Biochemist: How does an antibody grip a surface crowded with lysine, arginine and glutamate, where any charge it buries needs a partner to replace water? That is the problem at this site on a DUF1805 domain-containing protein from a Micrarchaeota archaeon.

The target is: MREQERRFIEEVLGRVLMINIGNLPMFIYKSTKRPGYIVSYYLDISASDKVGDVAAVCGAVRSKEEFLRAKLIAVTSWAEKIGLKSGMQVKRAIKILEEYK

The starting Fv is: VH: DVQLQESGPSLVKPSQTLSLTCSVTGDSINIGDWSWIRKFPGNRLEYMGYVLINGKPYYNPSLKSRISITRDTSKNQYYLDLNSVTTEDTATYYCANVPLTYWGQGTLVTVSA VL: DIVLTQSPATLSVTPGNSVSLSCRASQSIDNDLHWYQQKSHESPRLLIKFASTRDSGIPSRFSGSGSGTDFTLSINSVETEDFGMYFCQQDRSTIDTFGGGTKLEIK

Backbone model:
């Protein structure tokens, strides 16, 4: 139980992509089962919404751990239907993305 | 290196507005999310609220309409306004980023007549 | 509103001995529980994130355990520099909350 939750965090951190795209790193998490993704800072949420994506964006962060502790700035209407919302912790949003049906 | 520094009055009279400034260096405030925390006499911490990169604030319900967190990106500063203070608002006030990895040094504000 | 209850309020220990500090949440917060140390005249410092992961540079004598509602910070062989306040903090809800703190002091 506690060991499974510790493994989940390690697995999530390993699945967060960090791209040194410029002066500020870009962080991306893509869900493994159902469609969904979360991106730090750079994502145009309106574009993701128009194409029908379950997606969210958070603010600028400088490590994978900061990304998990960040708060969502905005979500697509599709993400809202599965329970993501502005102000939600990224780590919590990732768990919802991996568990929703 | 990101550095945060609180500034403002050390003494405020009851019923007035407590106004504090956080000056941020080493990073731009318009790409981060920023918070205010306070520590009461007796060592209790209270998370007061934060403002997101898009300017949207979130406040501790215990502070309701008394609190305002705003920012001025041209000065790289963000602010706390706490209205209608009482002696119970006496505390050390900290600014910090939302993940709480960078903290200011704190500033003691005393509310007394 | 998620309330974090820390116990004991004060813990007296002789350097070299080990201690455990408790933090209990009023509802499940999964592992969204973090531990901070605050020494006199300093700002809080992150020790443990996600209940059990040490922050960079934190000595191995500090460890965290627990999930859901019951969490423990353990300090093996307390050193004189460890005395001060310890706070748990959760960030699962939109607004973070802190526990009431445990003061670790020399016996």
């Amino acid at each position: 139980m506690r060991e499974q939750e510790r493994r989940f965090i390690e697995e999530v951190l390993g699945r967060v992509l960090m791209i040194n795209i410029g002066n500020l790193p870009m962080f991306i998490y893509k869900s493994t089962k159902r469609p969904g993704y979360i991106v730090s800072y750079y994502l145009d949420i309106s574009a993701s919404d128009k194409v029908g994506d379950v997606a969210a964006v958070c603010g600028a962060v400088r490590s994978k751990e900061e990304f998990l502790r960040a708060k969502l700035i905005a979500v697509t209407s599709w993400a809202e239907k599965i329970g993501l919302k502005s102000g939600m912790q990224v780590k919590r949003a990732i768990k919802i993305l991996e568990e929703y049906k | 290196d990101v550095q945060l520094q609180e500034s403002g009055p050390s003494l405020v009279k009851p019923s007035q507005t407590l106004s504090l400034t956080c000056s941020v260096t080493g990073d731009s405030i318009n790409i981060g999310d920023w918070s205010w925390i306070r520590k009461f006499p007796g060592n209790r911490l209270e998370y007061m609220g934060y403002v997101l990169i898009n300017g949207k604030p979130y406040y501790n319900p215990s502070l309701k309409s008394r609190i305002s967190i705003t920012r001025d990106t041209s000065k790289n500063q963000y602010y706390l306004d706490l209205n209608s203070v009482t002696t119970e608002d006496t505390a050390t006030y900290y600014c910090a980023n939302v993940p709480l990895t960078y903290w200011g040094q704190g500033t003691l504000v005393t509310v007394s007549a | 509103d998620i309330v974090l209850t820390q116990s004991p309020a004060t813990l007296s220990v002789t350097p070299g001995n080990s201690v455990s500090l408790s933090c209990r949440a009023s509802q499940s917060i999964d592992n969204d529980l973090h531990w901070y140390q605050q020494k006199s005249h300093e700002s809080p410092r992150l020790l443990i994130k996600f209940a059990s992961t040490r922050d960079s540079g934190i000595p191995s004598r500090f460890s965290g355990s627990g999930s859901g509602t019951d969490f423990t910070l353990s300090i093996n062989s307390v050193e004189t520099e460890d005395f001060g306040m310890y706070f748990c903090q959760q960030d699962r809800s939109t607004i973070d909350t802190f526990g009431g703190g445990t003061k670790l002091e020399i016996k």

Structural biologist: All the structures and binding changes here are computed, with nothing measured at the bench. Binder residues carry HC or LC for the heavy or light chain, target residues have no prefix, and numbering is sequential along each chain.

Biochemist: The first step is S to R at position 52 of LC, in CDR-L2, where serine only grazes the target's R6. What happens?

Structural biologist: It ties with the start in silico and is not kept. The arginine forms a salt bridge with E10 but lies against the positive R6, so attraction and repulsion may cancel.

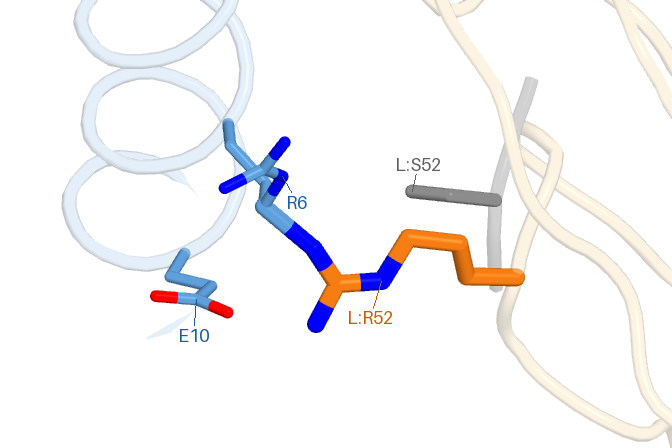
LC S to R at position 52, with the old side chain gray, the new one orange, and target R6 and E10 blue. In every panel, a dashed line is a polar contact in that particular model; the text counts only contacts that most of the models share.

Biochemist: In CDR-L1, LC D32 hydrogen-bonds to Q89 and rests against K91, forming a salt bridge. What about D to S at position 32?

Structural biologist: That outperforms the start in silico and becomes the best design so far. Serine hydrogen-bonds to both Q89 and K91, and LC R92 no longer sits near the like charge of K91. A smaller polar group may fit well enough to outweigh the lost salt bridge.

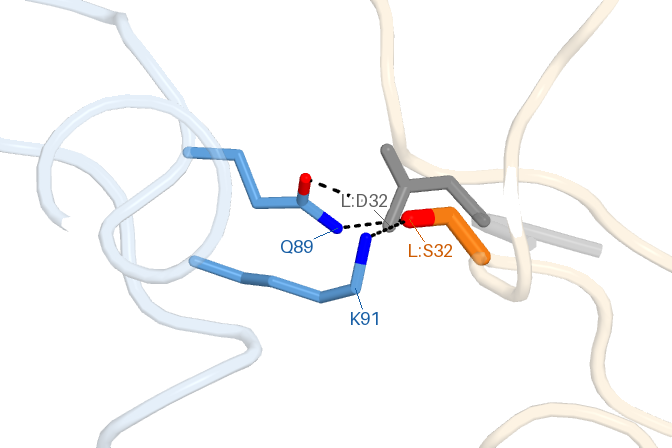
LC D to S at position 32, with target Q89 and K91.

Biochemist: HC V98, in CDR-H3, leans on K71. How does V to Y at position 98 fare?

Structural biologist: It underperforms in silico, so valine stays. Tyrosine adds a hydrogen bond to K71, but the backbone bond between HC I31 and A60 disappears. The ring's bulk may shift the neighboring loop.

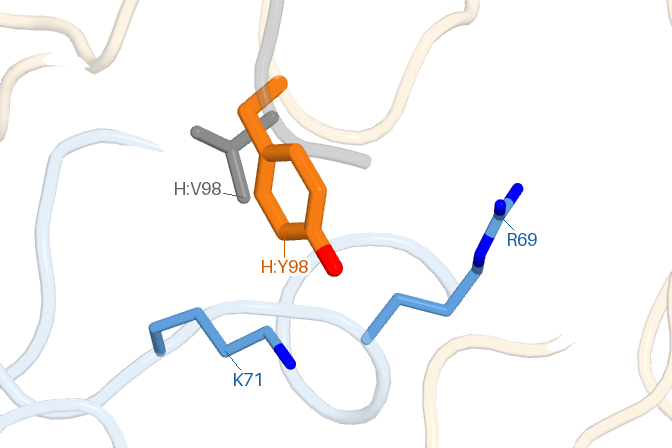
HC V to Y at position 98, with target R69 and K71.

Biochemist: And S to Q at position 32 of LC, replacing the serine that bonds to Q89 and K91?

Structural biologist: The swap underperforms badly in silico and is dropped. No reliable bound arrangement emerges, so I can only suggest that glutamine is too long for the space.

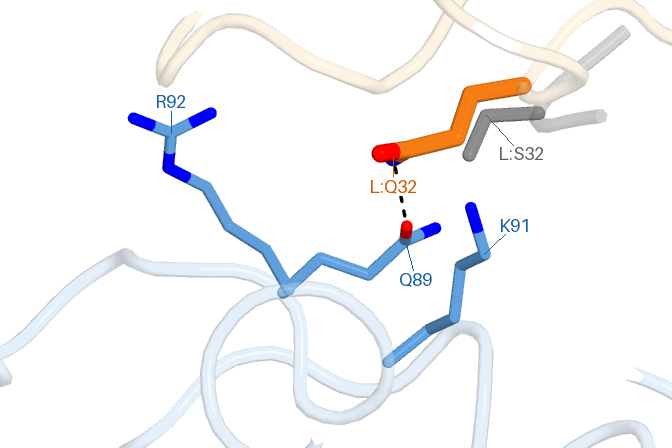
LC S to Q at position 32, with target Q89, K91 and R92.

Biochemist: This step pairs K to R at position 56 of HC, in CDR-H2, with N to Y at position 31 of LC, in CDR-L1. The lysine brushes S86 and the asparagine contacts I9. What is the result?

Structural biologist: Together they underperform in silico, and neither is kept. Arginine still only brushes S86, while tyrosine spreads over E5, F8 and I9. LC D30 escapes the like charge of E5 but loses a salt bridge with K91. The ring may disturb its loop, though I cannot separate the two swaps.

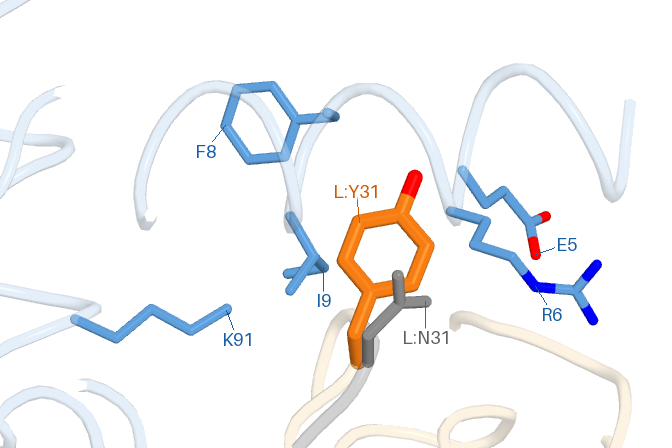
LC N to Y at position 31, with target E5, R6, F8, I9 and K91.

Biochemist: HC I53, in CDR-H2, sits against Y41 and I73. Does I to L at position 53 matter?

Structural biologist: Leucine outperforms isoleucine in silico and is carried forward. It touches the same hydrophobic pair, and LC D30 loses its salt bridge with K91, so the contacts do not explain the gain.

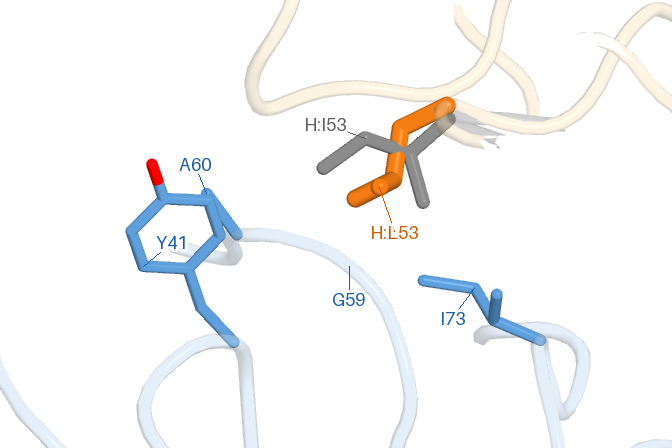
HC I to L at position 53, with target Y41, G59, A60 and I73.

Biochemist: Now HC takes Y to H at position 58 and P to V at position 99. The CDR-H2 tyrosine hydrogen-bonds to S86 and touches G87, and the CDR-H3 proline's backbone bonds to R69. How does the pair do?

Structural biologist: It outperforms the best design so far in silico, and both swaps stay. Histidine keeps a hydrogen bond to S86 and lies against S86 and G87. Valine retains the backbone bond while nestling against E66, R69 and A70. Elsewhere, HC S28 gains a bond to R62, though HC I31 loses its bond to A60. Closer packing may be the reason, but neither swap can take sole credit.

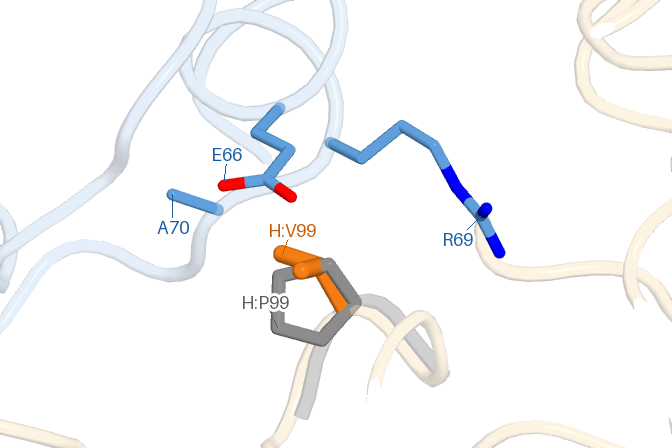
HC P to V at position 99, with target E66, R69 and A70.

Biochemist: With that new neighbor, HC V98 still contacts K71. What does V to Y at position 98 do here?

Structural biologist: In silico it underperforms by a wide margin and is discarded. Tyrosine again bonds to K71, but HC Y50 loses contact with that lysine, and HC S28 with R62. The ring probably crowds out other interactions.

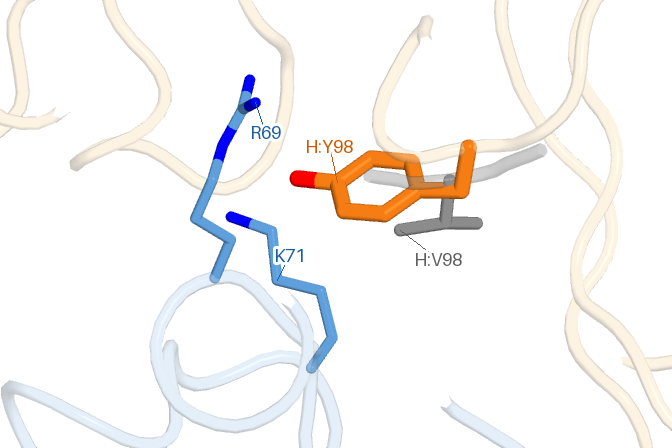
HC V to Y at position 98, with target R69 and K71.

Biochemist: HC K56 now rests on S86. What about K to M at position 56?

Structural biologist: The prediction hardly moves, and lysine stays. Methionine only skims S86, which suggests that neither this contact nor the charge contributes much.

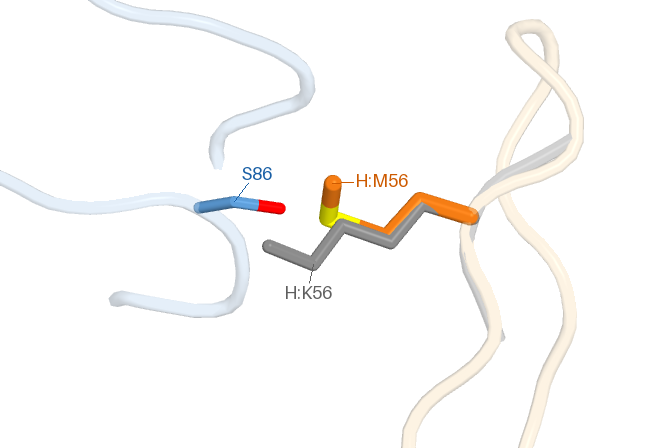
HC K to M at position 56, with target S86.

Biochemist: Suppose HC takes both K to M at position 56 and V to Y at position 98, changing the residues against S86 and K71?

Structural biologist: That combination underperforms severely in silico and is set aside. The binder cannot be placed with confidence. Given how each swap behaves alone, tyrosine is the likelier cause.

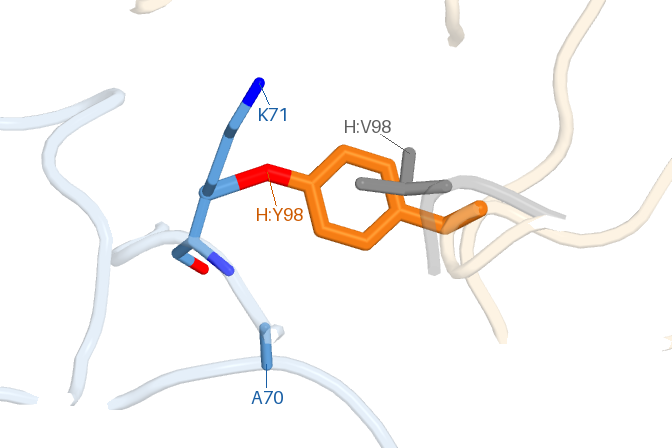
HC V to Y at position 98, with target A70 and K71.

Biochemist: HC L53 touches Y41 and I73. What comes of L to F at position 53?

Structural biologist: Phenylalanine underperforms in silico, so leucine remains. The ring keeps both contacts and reaches G59. HC I31 regains its bond to A60 while HC S28 loses its bond to R62, so the extra bulk may alter how HC seats.

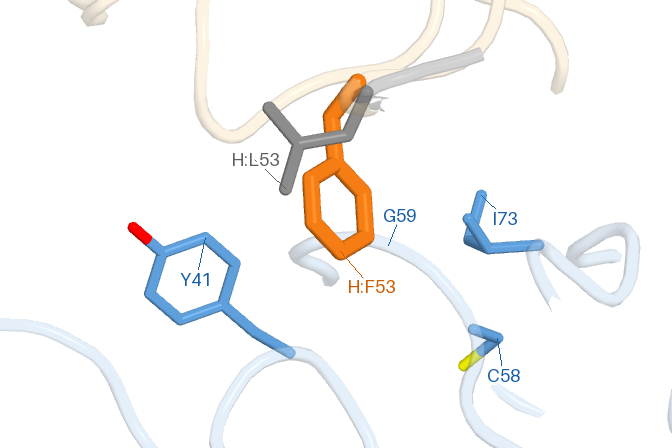
HC L to F at position 53, with target Y41, C58, G59 and I73.

Biochemist: And V to F at position 98 of HC, where valine meets K71?

Structural biologist: It underperforms heavily in silico and is not adopted. The ring contacts A70 and K71, and some contacts appear elsewhere, but HC Y50 again parts from K71. Phenylalanine lacks tyrosine's hydroxyl, which points to ring size as their shared problem.

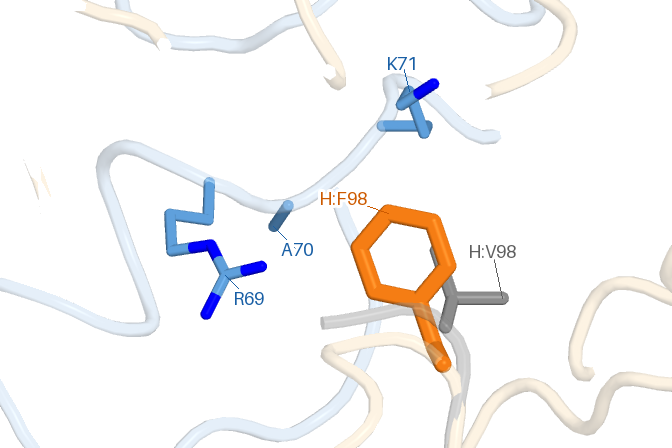
HC V to F at position 98, with target R69, A70 and K71.

Biochemist: What about L to S at position 53 of HC, replacing the leucine against Y41 and I73?

Structural biologist: The two come out about level in silico, and leucine is retained. Serine scarcely reaches either residue, so that hydrophobic contact seems dispensable. Avoiding a ring, or isoleucine's branch near the backbone, may matter more.

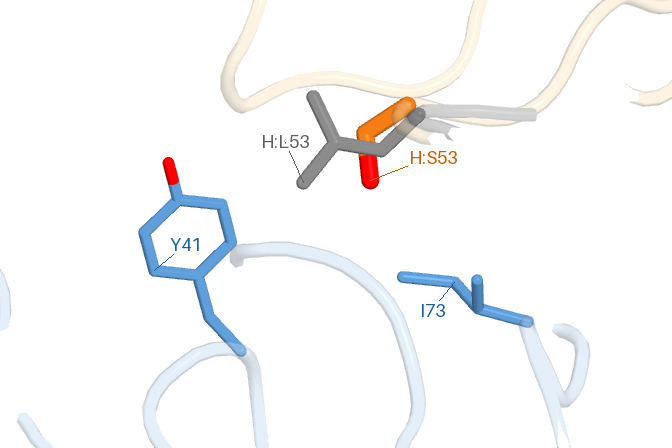
HC L to S at position 53, with target Y41 and I73.

Biochemist: Another HC step combines N to D at position 54, in CDR-H2, with V to Y at position 98. The old residues touch I73 and K71, respectively. What follows?

Structural biologist: This design greatly underperforms in silico, and both swaps are dropped. Aspartate finds no stable partner. Tyrosine bonds to the backbones of G59 and K71, while packing at S86 and the bond to R62 are lost. The tyrosine could account for the decline, leaving aspartate's share unknown.

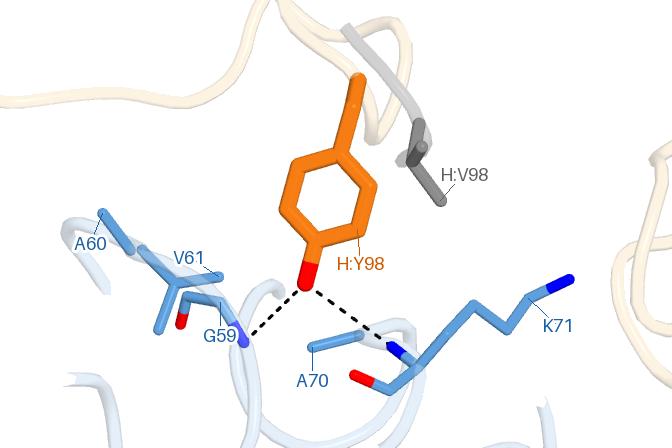
HC V to Y at position 98, with target G59, A60, V61, A70 and K71.

Biochemist: How about K to N at position 56 of HC, where lysine lies on S86?

Structural biologist: There is no appreciable change in silico, so lysine stays. Asparagine makes no lasting target contact, again suggesting that this position contributes little.

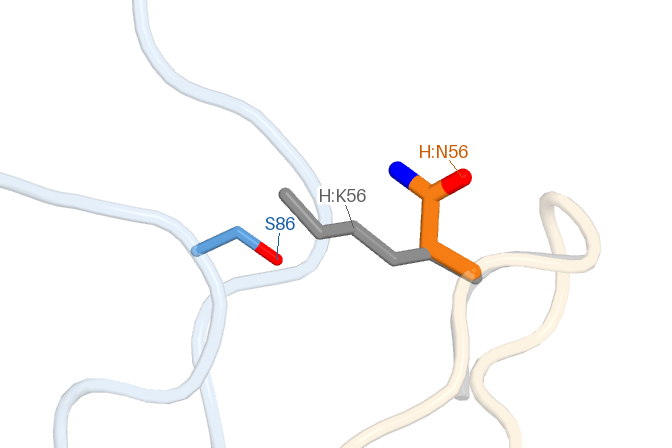
HC K to N at position 56, with target S86.

Biochemist: HC N54 sits against I73. What does N to V at position 54 give?

Structural biologist: A design that underperforms in silico and is not kept. Valine still touches I73, but HC K56 and HC H58 stop packing against S86. Asparagine adopts backbone shapes that valine resists, so it may support the loop's turn.

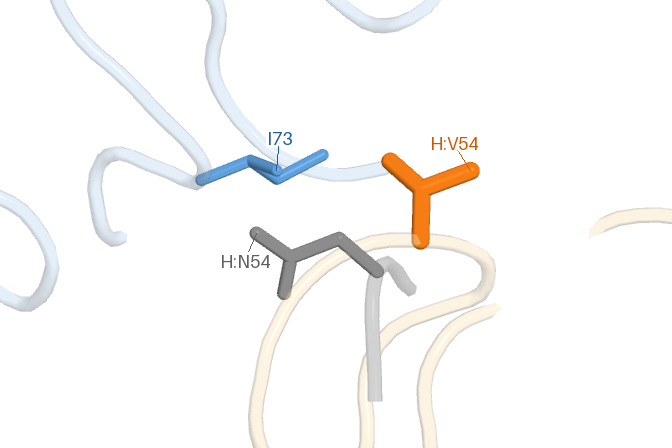
HC N to V at position 54, with target I73.

Biochemist: LC S32 hydrogen-bonds to Q89 and K91. What happens with S to N at position 32?

Structural biologist: Asparagine underperforms sharply in silico, and serine stays. It keeps both bonds and presses against K91, but LC D91 loses its backbone bond to K71 and HC V99 leaves A70. Aspartate, glutamine and asparagine all trail serine, so size probably matters more than charge.

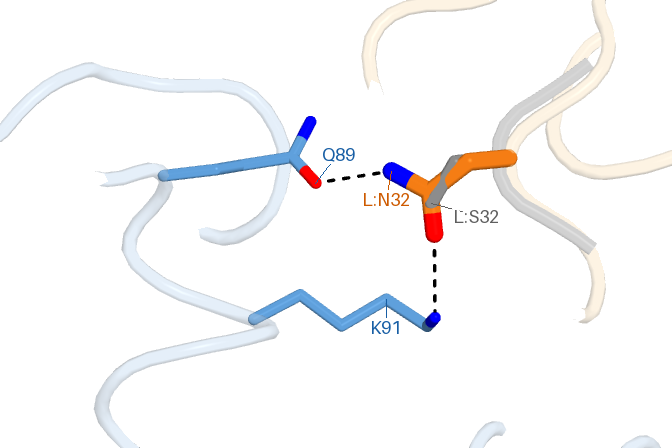
LC S to N at position 32, with target Q89 and K91.

Biochemist: HC Y102, in CDR-H3, lightly touches R62 and E66. What about Y to Q at position 102?

Structural biologist: It roughly matches the best design so far in silico and is not carried forward. Glutamine has no persistent target contact, so the position looks peripheral. The bond from HC S28 to R62 also goes, suggesting that its loss alone does not explain the earlier declines.

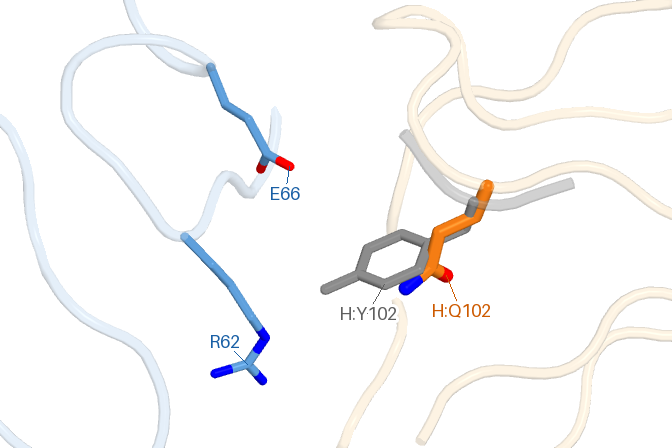
HC Y to Q at position 102, with target R62 and E66.

Biochemist: Which design is best overall?

Structural biologist: The one with LC S32, HC L53, HC H58 and HC V99. It far outperforms the start in silico, and its interface is predicted with confidence.

Its sequence is: VH: DVQLQESGPSLVKPSQTLSLTCSVTGDSINIGDWSWIRKFPGNRLEYMGYVLLNGKPHYNPSLKSRISITRDTSKNQYYLDLNSVTTEDTATYYCANVVLTYWGQGTLVTVSA VL: DIVLTQSPATLSVTPGNSVSLSCRASQSIDNSLHWYQQKSHESPRLLIKFASTRDSGIPSRFSGSGSGTDFTLSINSVETEDFGMYFCQQDRSTIDTFGGGTKLEIK

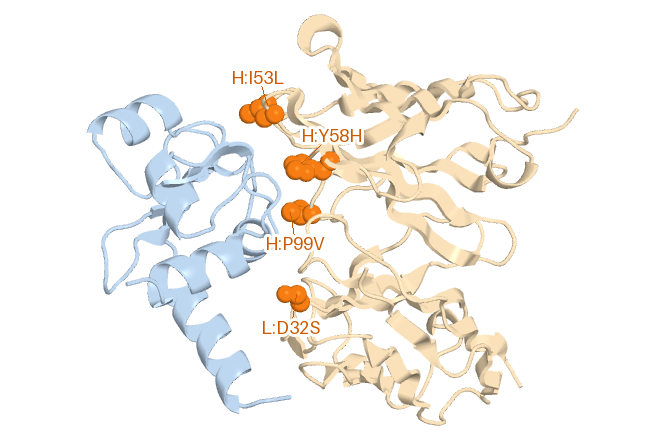
The whole final complex, with the target pale blue, the binder pale orange and the side chains that differ from the start as orange spheres.

Biochemist: So what does this target want from a binder?

Structural biologist: The predictions favor polar partners for its positive side chains. R69 pairs with LC D91 and hydrogen-bonds to LC H34, LC Y36, LC Q89 and the HC V99 backbone. K71 pairs with LC D96 and is flanked by HC Y50 and HC V98. K91 bonds to LC N31 and LC S32, while LC F50 covers E65, L68, R69 and K91. Most of these binder positions are never varied, so their importance is inferred from the modelled structure.

Among the swaps, the predictions favor small, polar serine at LC 32, compact valine at HC 98, asparagine at HC 54, leucine or serine at HC 53, and histidine at HC 58 together with valine at HC 99. HC 56 and HC 102 tolerate the changes tried. They disfavor aromatic rings at HC 98 and HC 53, and larger polar residues at LC 32, even where these add contacts.